The target is bacterial large ribosomal subunit protein uL23.

Target sequence: MTRLLQIIKKPLVTERATHLKASLNQYVFRVTLGASKGDIKRAVEELFKVDVSKVHTMHVRGKFRRMGNSQGAHKPDWKKAIVSVKAGQEIKFGEDVS

Starting nanobody, numbered sequentially along the chain: QVQLQESGGGLVQAGGSLRLSCAASRSSYFYLYMNWYRQPPGMQRELVATIFYDGETDYADSVKGRFTISRDRARNTVYLQMNSLKPEDTGVYYCNADALNTRKPVLYSYWGQGTQVTVSS

The two are predicted to dock like this:
């Protein structure tokens, strides 16, 4: 459990909530830079009890274009993973509204 | 079920400091990450700081260098040290965490009730 939690850092809410989940049964995560596609697949399958059919990764550079001014000069690099889940399954998210 | 309880808010003069605390009620849950959000008067809630399971941290540009998020695992508590406070930092500060328990493969998002921070000029 602890090792798997070091691989999957967080779901990316904007992409999870709007497009990829609704259309393609895909989920987007920020993951640790050193994670392989196999590491990510195993972590998602074990944490969320789903079968992963595909993992696509992207290295996102922290060296950003200046967004019209000098906001945030040095953002660290990170890795984005797009995880496709077997048809008929889903990664379940909930919110405590109590 | 996790309960998040914020404390440490209040009234402080500009240039001053406050330390917010967020205590989580369940130590047996696995917290992927914990956040502080704030909601300024009349504005939308905005992310301020994040601490991930591995200890890495992220900050909004507006607070970088002034705010520090940290965690005490023994007390199951996350802190936000706020230094060099400005009137623009005024708002309700919310603790938020995404967590799994060992019995259900569902990632739940939990929110505290919020604590008011007011920075006077």
């Amino acid at each position: 459990m602890t090792r798997l939690l070091q691989i999957i850092k967080k779901p990316l809410v904007t992409e999870r909530a709007t497009h990829l989940k609704a259309s393609l049964n895909q989920y987007v995560f920020r993951v640790t830079l050193g994670a392989s596609k196999g590491d990510i697949k195993r972590a998602v399958e074990e944490l969320f009890k789903v079968d992963v059919s595909k993992v696509h990764t992207m290295h996102v550079r922290g060296k950003f274009r200046r967004m019209g001014n000098s906001q945030g000069a040095h953002k660290p690099d990170w890795k984005k993973a797009i995880v496709s889940v077997k048809a008929g399954q889903e990664i379940k998210f909930g919110e405590d509204v109590s | 079920q996790v309960q998040l309880q914020e404390s440490g808010g209040g009234l402080v003069q500009a240039g001053g400091s406050l330390r917010l605390s967020c205590a989580a009620s369940r130590s047996s849950y696995f917290y992927l990450y914990m956040n502080w959000y704030r909601q300024p008067p009349g504005m939308q809630r905005e992310l301020v700081a994040t601490i991930f399971y591995d200890g890495e941290t992220d900050y909004a540009d507006s607070v970088k260098g002034r705010f520090t998020i940290s965690r005490d695992r023994a007390r199951n508590t996350v802190y936000l040290q706020m230094n060099s406070l400005k009137p623009e930092d005024t708002g309700v500060y919310y603790c938020n965490a995404d967590a799994l328990n060992t019995r259900k493969p569902v990632l739940y998002s939990y929110w505290g009730q919020g604590t008011q921070v007011t920075v006077s000029s």

All structures here are computer models, and the effects on binding are predicted from them rather than measured.

## Tyr53→Trp

The binder's Tyr53, in CDR2, rests against target Thr2, Leu5 and Gln6. Is the Tyr53→Trp mutant predicted to bind worse than its parent sequence, the starting nanobody?

Result: Yes, it is worse. The model finds no reliable placement for it, perhaps because the larger ring crowds the target's N-terminal helix.

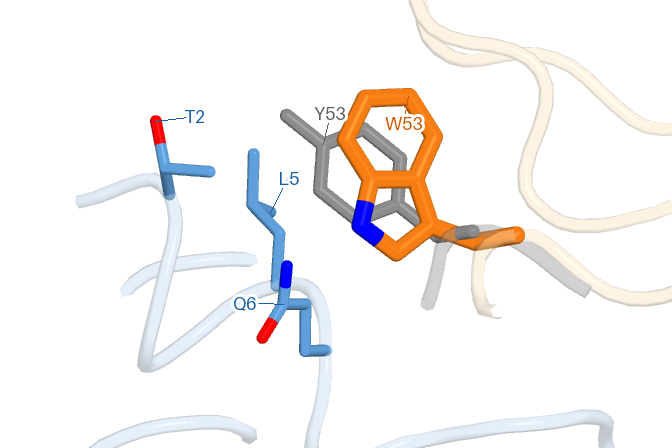
Tyr53→Trp, with the old side chain gray, the new one orange, and target Thr2, Leu5 and Gln6 blue. Throughout, dashed lines are the polar contacts of just the one model drawn; the text follows the consensus of the predictions, so the two can differ.

## Leu100→Tyr and Leu107→Phe

In the binder's CDR3, Leu100 touches target Leu47, while Leu107 meets target Pro11 and Phe93 and makes backbone hydrogen bonds with Lys92 and Gly94. Is predicted complex formation favoured or disfavoured by Leu100→Tyr with Leu107→Phe?

Result: Disfavoured. The bound arrangement is uncertain. Aromatic rings may fit less easily than leucines, though either mutation could be responsible.

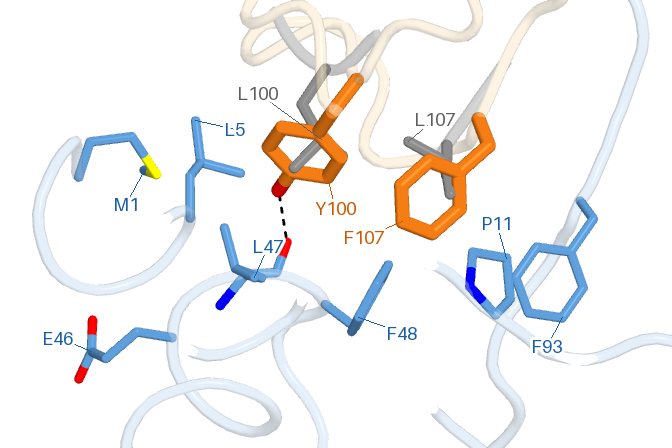
Leu100→Tyr and Leu107→Phe, with target residues including Pro11, Leu47, Phe48 and Phe93.

## Val106→Leu

The binder's Val106 lies against target Lys92 and Phe93. Would dropping Val106→Leu from the panel mean missing a better binder?

Result: No, predicted binding declines. No dependable structure emerges, but valine's shorter, branched shape may suit this target loop better.

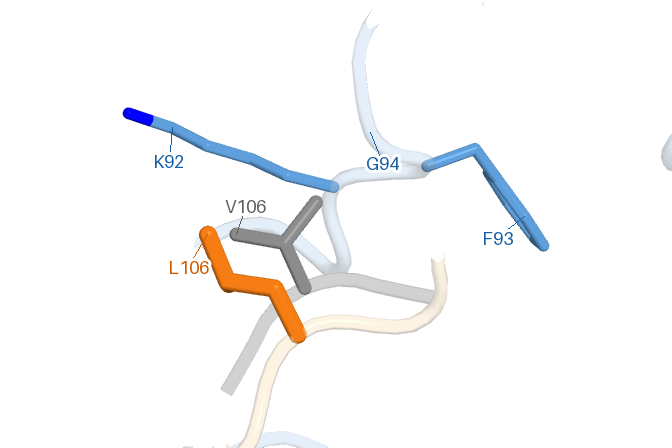
Val106→Leu beside target Lys92, Phe93 and Gly94.

## Phe52→Ile

CDR2's Phe52 covers Lys9, Lys10 and Arg30 on the target's strands. Does Phe52→Ile hurt predicted binding?

Result: Yes, badly, and the new contacts cannot be assigned. Lysine and arginine have long hydrocarbon stems, which a flat ring probably covers better than isoleucine can.

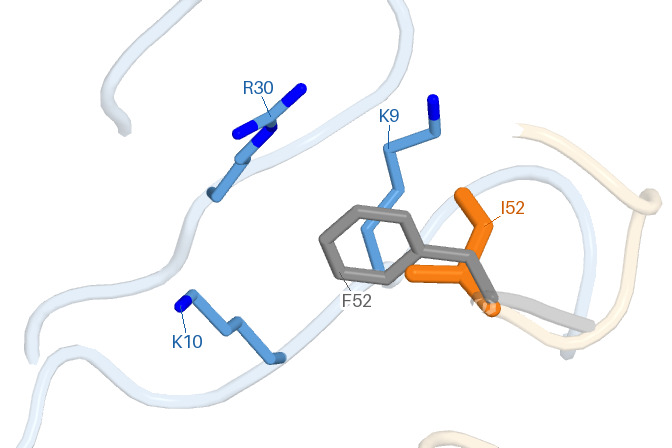
Phe52→Ile laid onto the parent's pose, with target Lys9, Lys10 and Arg30.

## Glu56→Leu and Tyr110→Thr

The binder's Glu56 forms salt bridges with target Lys9 and Arg30, whereas its Tyr110 has no consistent partner. Is the mutant carrying Glu56→Leu and Tyr110→Thr expected to bind worse than the parent sequence?

Result: Yes, far worse, with no trustworthy model of the complex. Leucine cannot pair with positive charges, a plausible cause, although the mutation at 110 may contribute.

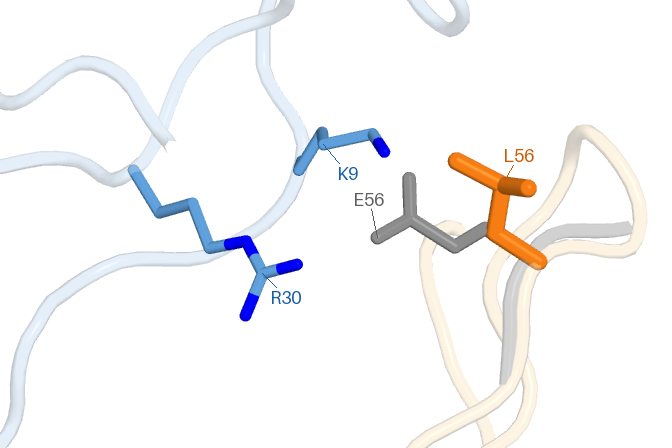
Glu56→Leu laid onto the parent's pose, with target Lys9 and Arg30.

## Tyr53→Val

The parent sequence still has Tyr53 against target Thr2, Leu5 and Gln6. Does Tyr53→Val favour or disfavour complex formation in the model?

Result: It favours it, and this mutant becomes the parent sequence. Val53 keeps the contact with target Gln6. Elsewhere, binder Phe30 gains packing against target Leu47, and binder Leu32 and Asp54 against target Lys9. Since tryptophan fares worse here, a smaller side chain may let neighbouring residues settle closer.

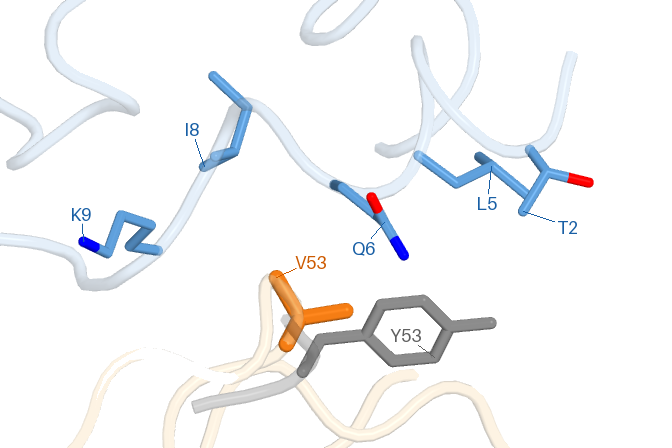
Tyr53→Val with target Thr2, Leu5, Gln6, Ile8 and Lys9.

## Tyr108→Phe and Tyr110→Phe

In the new parent sequence, Tyr108 touches target Gly94 and Val97, and binder Tyr110 also reaches Val97. Would discarding Tyr108→Phe with Tyr110→Phe cost us a better binder?

Result: No, predicted binding falls sharply. Phe108 retains only target Gly94, and Phe110 has no stable contact. Also lost are binder Leu32's packing with target Lys9, binder Trp111's with target Ser98, and binder Asp61's salt bridge to target Arg65. One or both hydroxyls may help position CDR3 along the target's tail.

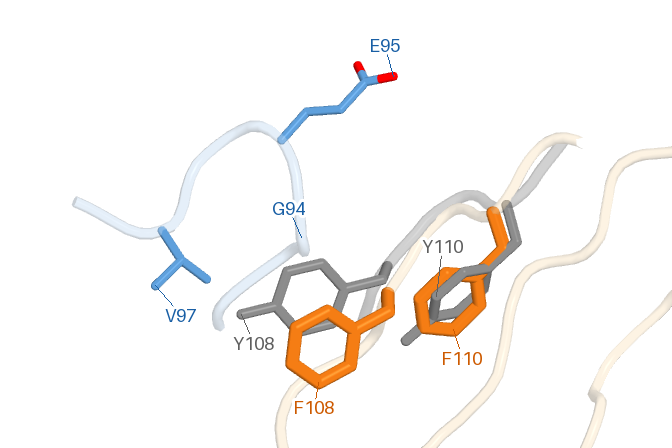
Tyr108→Phe and Tyr110→Phe beside target Gly94, Glu95 and Val97.

## Phe52→Leu and Asp54→Glu

Binder Phe52 lies across target Lys9, Lys10 and Arg30. Its neighbour Asp54 touches target Lys9, pairs with its charge and hydrogen-bonds to target Thr32. Does Phe52→Leu with Asp54→Glu hurt modelled binding?

Result: Yes, severely, leaving the binder's position unresolved. Losing the ring could suffice, as the isoleucine mutant suggests, but the longer acid may also overshoot its partners.

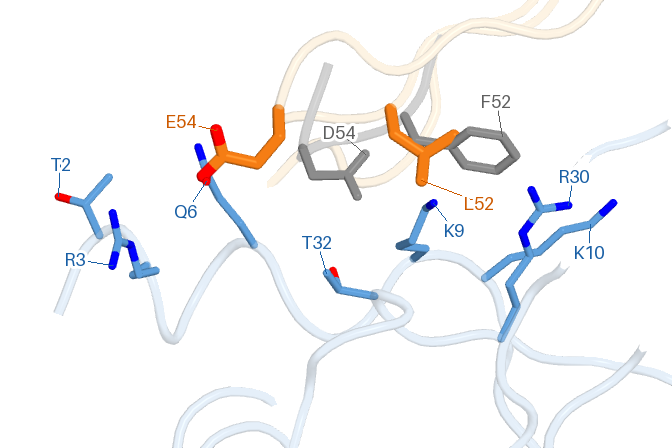
Phe52→Leu and Asp54→Glu laid onto the parent's pose, with target residues including Lys9, Lys10, Arg30 and Thr32.

## Leu100→Val

The binder's Leu100 now sits against target Phe48. Is the Leu100→Val mutant a worse predicted binder than the parent sequence?

Result: Yes, it is worse. Val100 touches both Leu47 and Phe48 on the target's helix, but binder Leu32 loses target Lys9 and binder Asp61 its salt bridge to target Arg65. The shorter side chain may shift the binder at the expense of distant contacts.

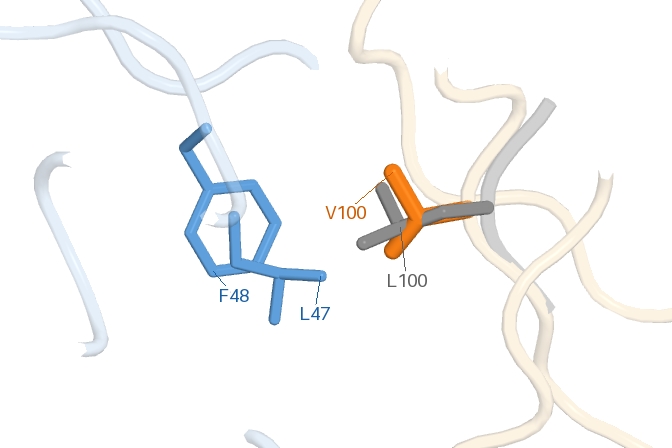
Leu100→Val against target Leu47 and Phe48.

## Tyr33→Asn and Phe52→Tyr

CDR1's Tyr33 leans on target Lys10, and binder Phe52 on target Lys9, Lys10 and Arg30. Is predicted complex formation favoured or disfavoured by Tyr33→Asn with Phe52→Tyr?

Result: Strongly favoured, and both mutations join the parent sequence. Asn33 hydrogen-bonds to the backbone of target Lys9. Tyr52 preserves the ring's packing and adds a hydrogen bond to target Arg30. Binder Phe30 and Leu32 pick up target Met1 and Ile8, respectively. Adding polar bonds while keeping the ring at 52 probably explains the gain, though neither mutation can be credited alone.

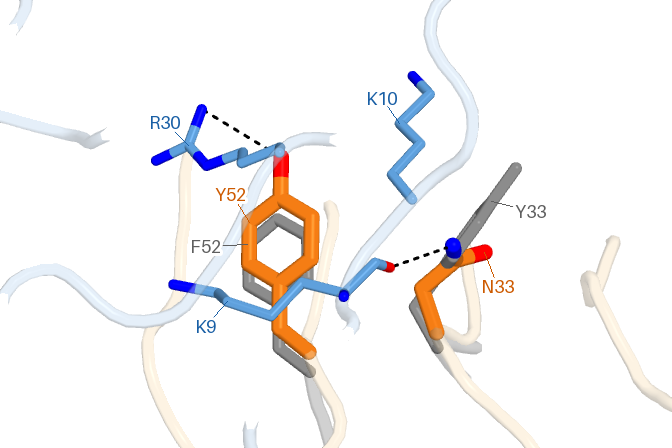
Tyr33→Asn and Phe52→Tyr with target Lys9, Lys10 and Arg30.

## Ser109→Asn

The binder's Ser109 is hydrogen-bonded to target Val97, backbone to backbone. Would leaving out Ser109→Asn mean overlooking a better binder?

Result: No, computed binding is much weaker. Asn109 loses that bond and only grazes target Gly94. Binder Phe30, Leu32 and Asp54 also lose packing with target Met1, Ile8 and Lys9, respectively. Even a backbone bond can depend on the side chain, and serine's small size may let the chains approach.

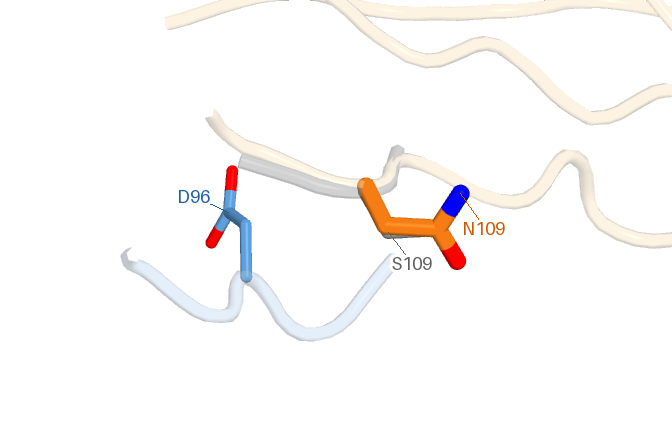
Ser109→Asn near target Asp96.

## Asp54→Leu

Binder Asp54 nestles against target Lys9 in a salt bridge and hydrogen-bonds to target Thr32. Is Asp54→Leu expected to hurt binding?

Result: Yes, greatly. Leu54 touches target Gln6 instead. Binder Asn33 gains contact with target Lys10, while binder Phe30 loses target Leu47. The new packing apparently cannot replace the charge pair and hydrogen bond.

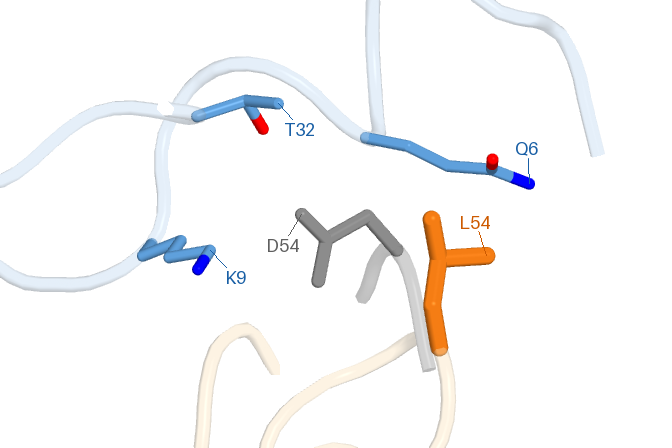
Asp54→Leu with target Gln6, Lys9 and Thr32.

## Leu32→Asn and Asn33→Asp

In CDR1, Leu32 contacts target Ile8 and Lys9, and binder Asn33 bonds to that lysine's backbone. Is the mutant with Leu32→Asn and Asn33→Asp predicted to bind worse than the parent sequence?

Result: Yes, much worse, and its docking is uncertain. Asparagine at 32 removes hydrophobic surface, while aspartate at 33 lacks the amide's hydrogen-bond donor. Either could matter.

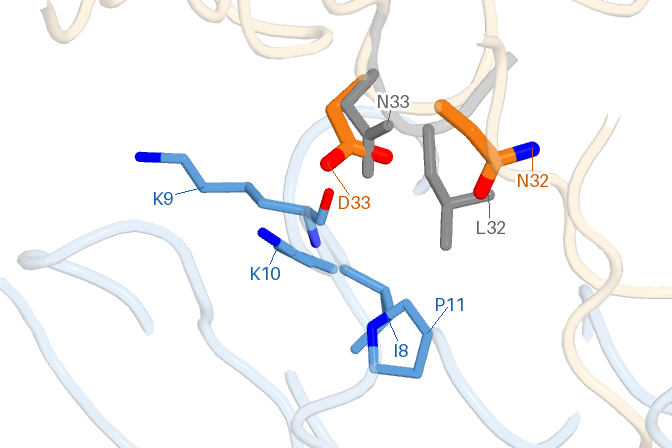
Leu32→Asn and Asn33→Asp laid onto the parent's pose, with target Ile8, Lys9, Lys10 and Pro11.

## Phe30→Val and Val106→Thr

Binder Phe30 spans target Met1, Leu5 and Leu47, while binder Val106 meets target Lys92 and Phe93. Does Phe30→Val with Val106→Thr favour or disfavour the modelled complex?

Result: It heavily disfavours it, and no clear binding geometry emerges. Valine may be too short to span the hydrophobic patch, or threonine too polar beside target Phe93. Their effects cannot be separated here.

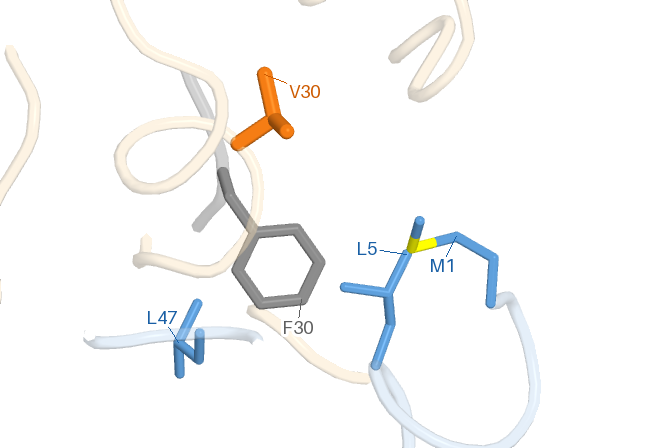
Phe30→Val with target Met1, Leu5 and Leu47.

## Leu32→Ser

The parent sequence retains Leu32 against target Ile8 and Lys9. If we set Leu32→Ser aside, do we miss a better binder?

Result: No, predicted binding drops steeply. The new contacts are unknown, but this lone mutation suggests that a small polar side chain cannot replace leucine's hydrophobic bulk.

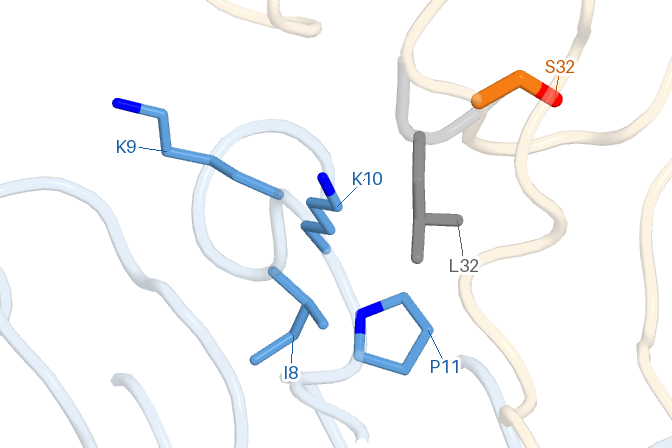
Leu32→Ser laid onto the parent's pose, with target Ile8, Lys9, Lys10 and Pro11.

## Leu32→Asp and Tyr52→Thr

Binder Leu32 touches target Ile8 and Lys9. Binder Tyr52 covers target Lys9, Lys10 and Arg30, hydrogen-bonding to the arginine. Does Leu32→Asp with Tyr52→Thr hurt predicted binding?

Result: Yes, by a wide margin, and the model cannot place the binder reliably. Despite the nearby target lysines, an added negative charge does not appear to compensate for losing the leucine and the ring.

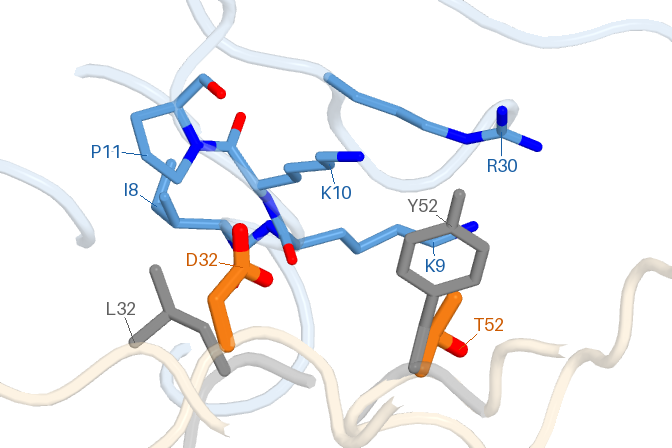
Leu32→Asp and Tyr52→Thr laid onto the parent's pose, with target Ile8, Lys9, Lys10, Pro11 and Arg30.

## What the target asks of a binder

The best design carries Tyr33→Asn, Phe52→Tyr and Tyr53→Val. Its interface is confidently modelled, and it is predicted to bind far better than the starting nanobody.

Final sequence: QVQLQESGGGLVQAGGSLRLSCAASRSSYFYLNMNWYRQPPGMQRELVATIYVDGETDYADSVKGRFTISRDRARNTVYLQMNSLKPEDTGVYYCNADALNTRKPVLYSYWGQGTQVTVSS

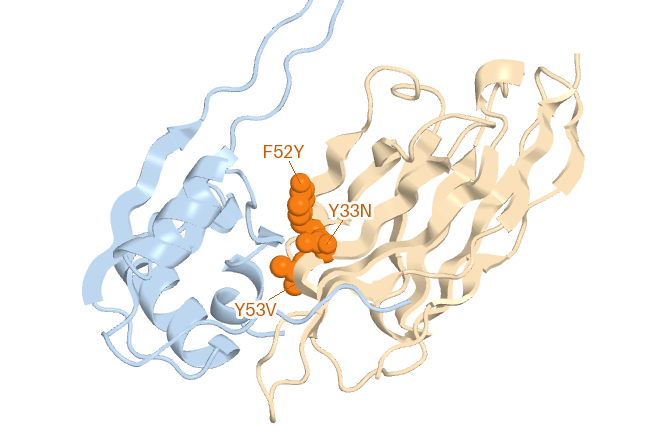
The final complex, with the target pale blue, the binder pale orange and the mutated side chains as orange spheres.

Around the target's basic Lys9, Lys10 and Arg30, the predictions favour an aromatic ring at binder position 52, best as tyrosine together with Asn33, and the acids Asp54 and Glu56. Along the target's N-terminal stretch, they favour the binder's hydrophobic Phe30 and Leu32, and a compact valine at 53.

In CDR3, they favour aliphatic Leu100, Val106 and Leu107 around target Phe48 and Phe93. The binder's Tyr108, small Ser109 and Tyr110 follow the target's tail, which makes backbone hydrogen bonds with binder Leu107, Ser109 and Trp111. The evidence at binder positions 30, 33, 56, 107, 108 and 110 is less direct, because they change only in pairs.

The predictions argue against losing the binder's ring at 52 or its acids, making 32 polar, shortening 100, enlarging 53, 106 or 109, or removing both hydroxyls at 108 and 110.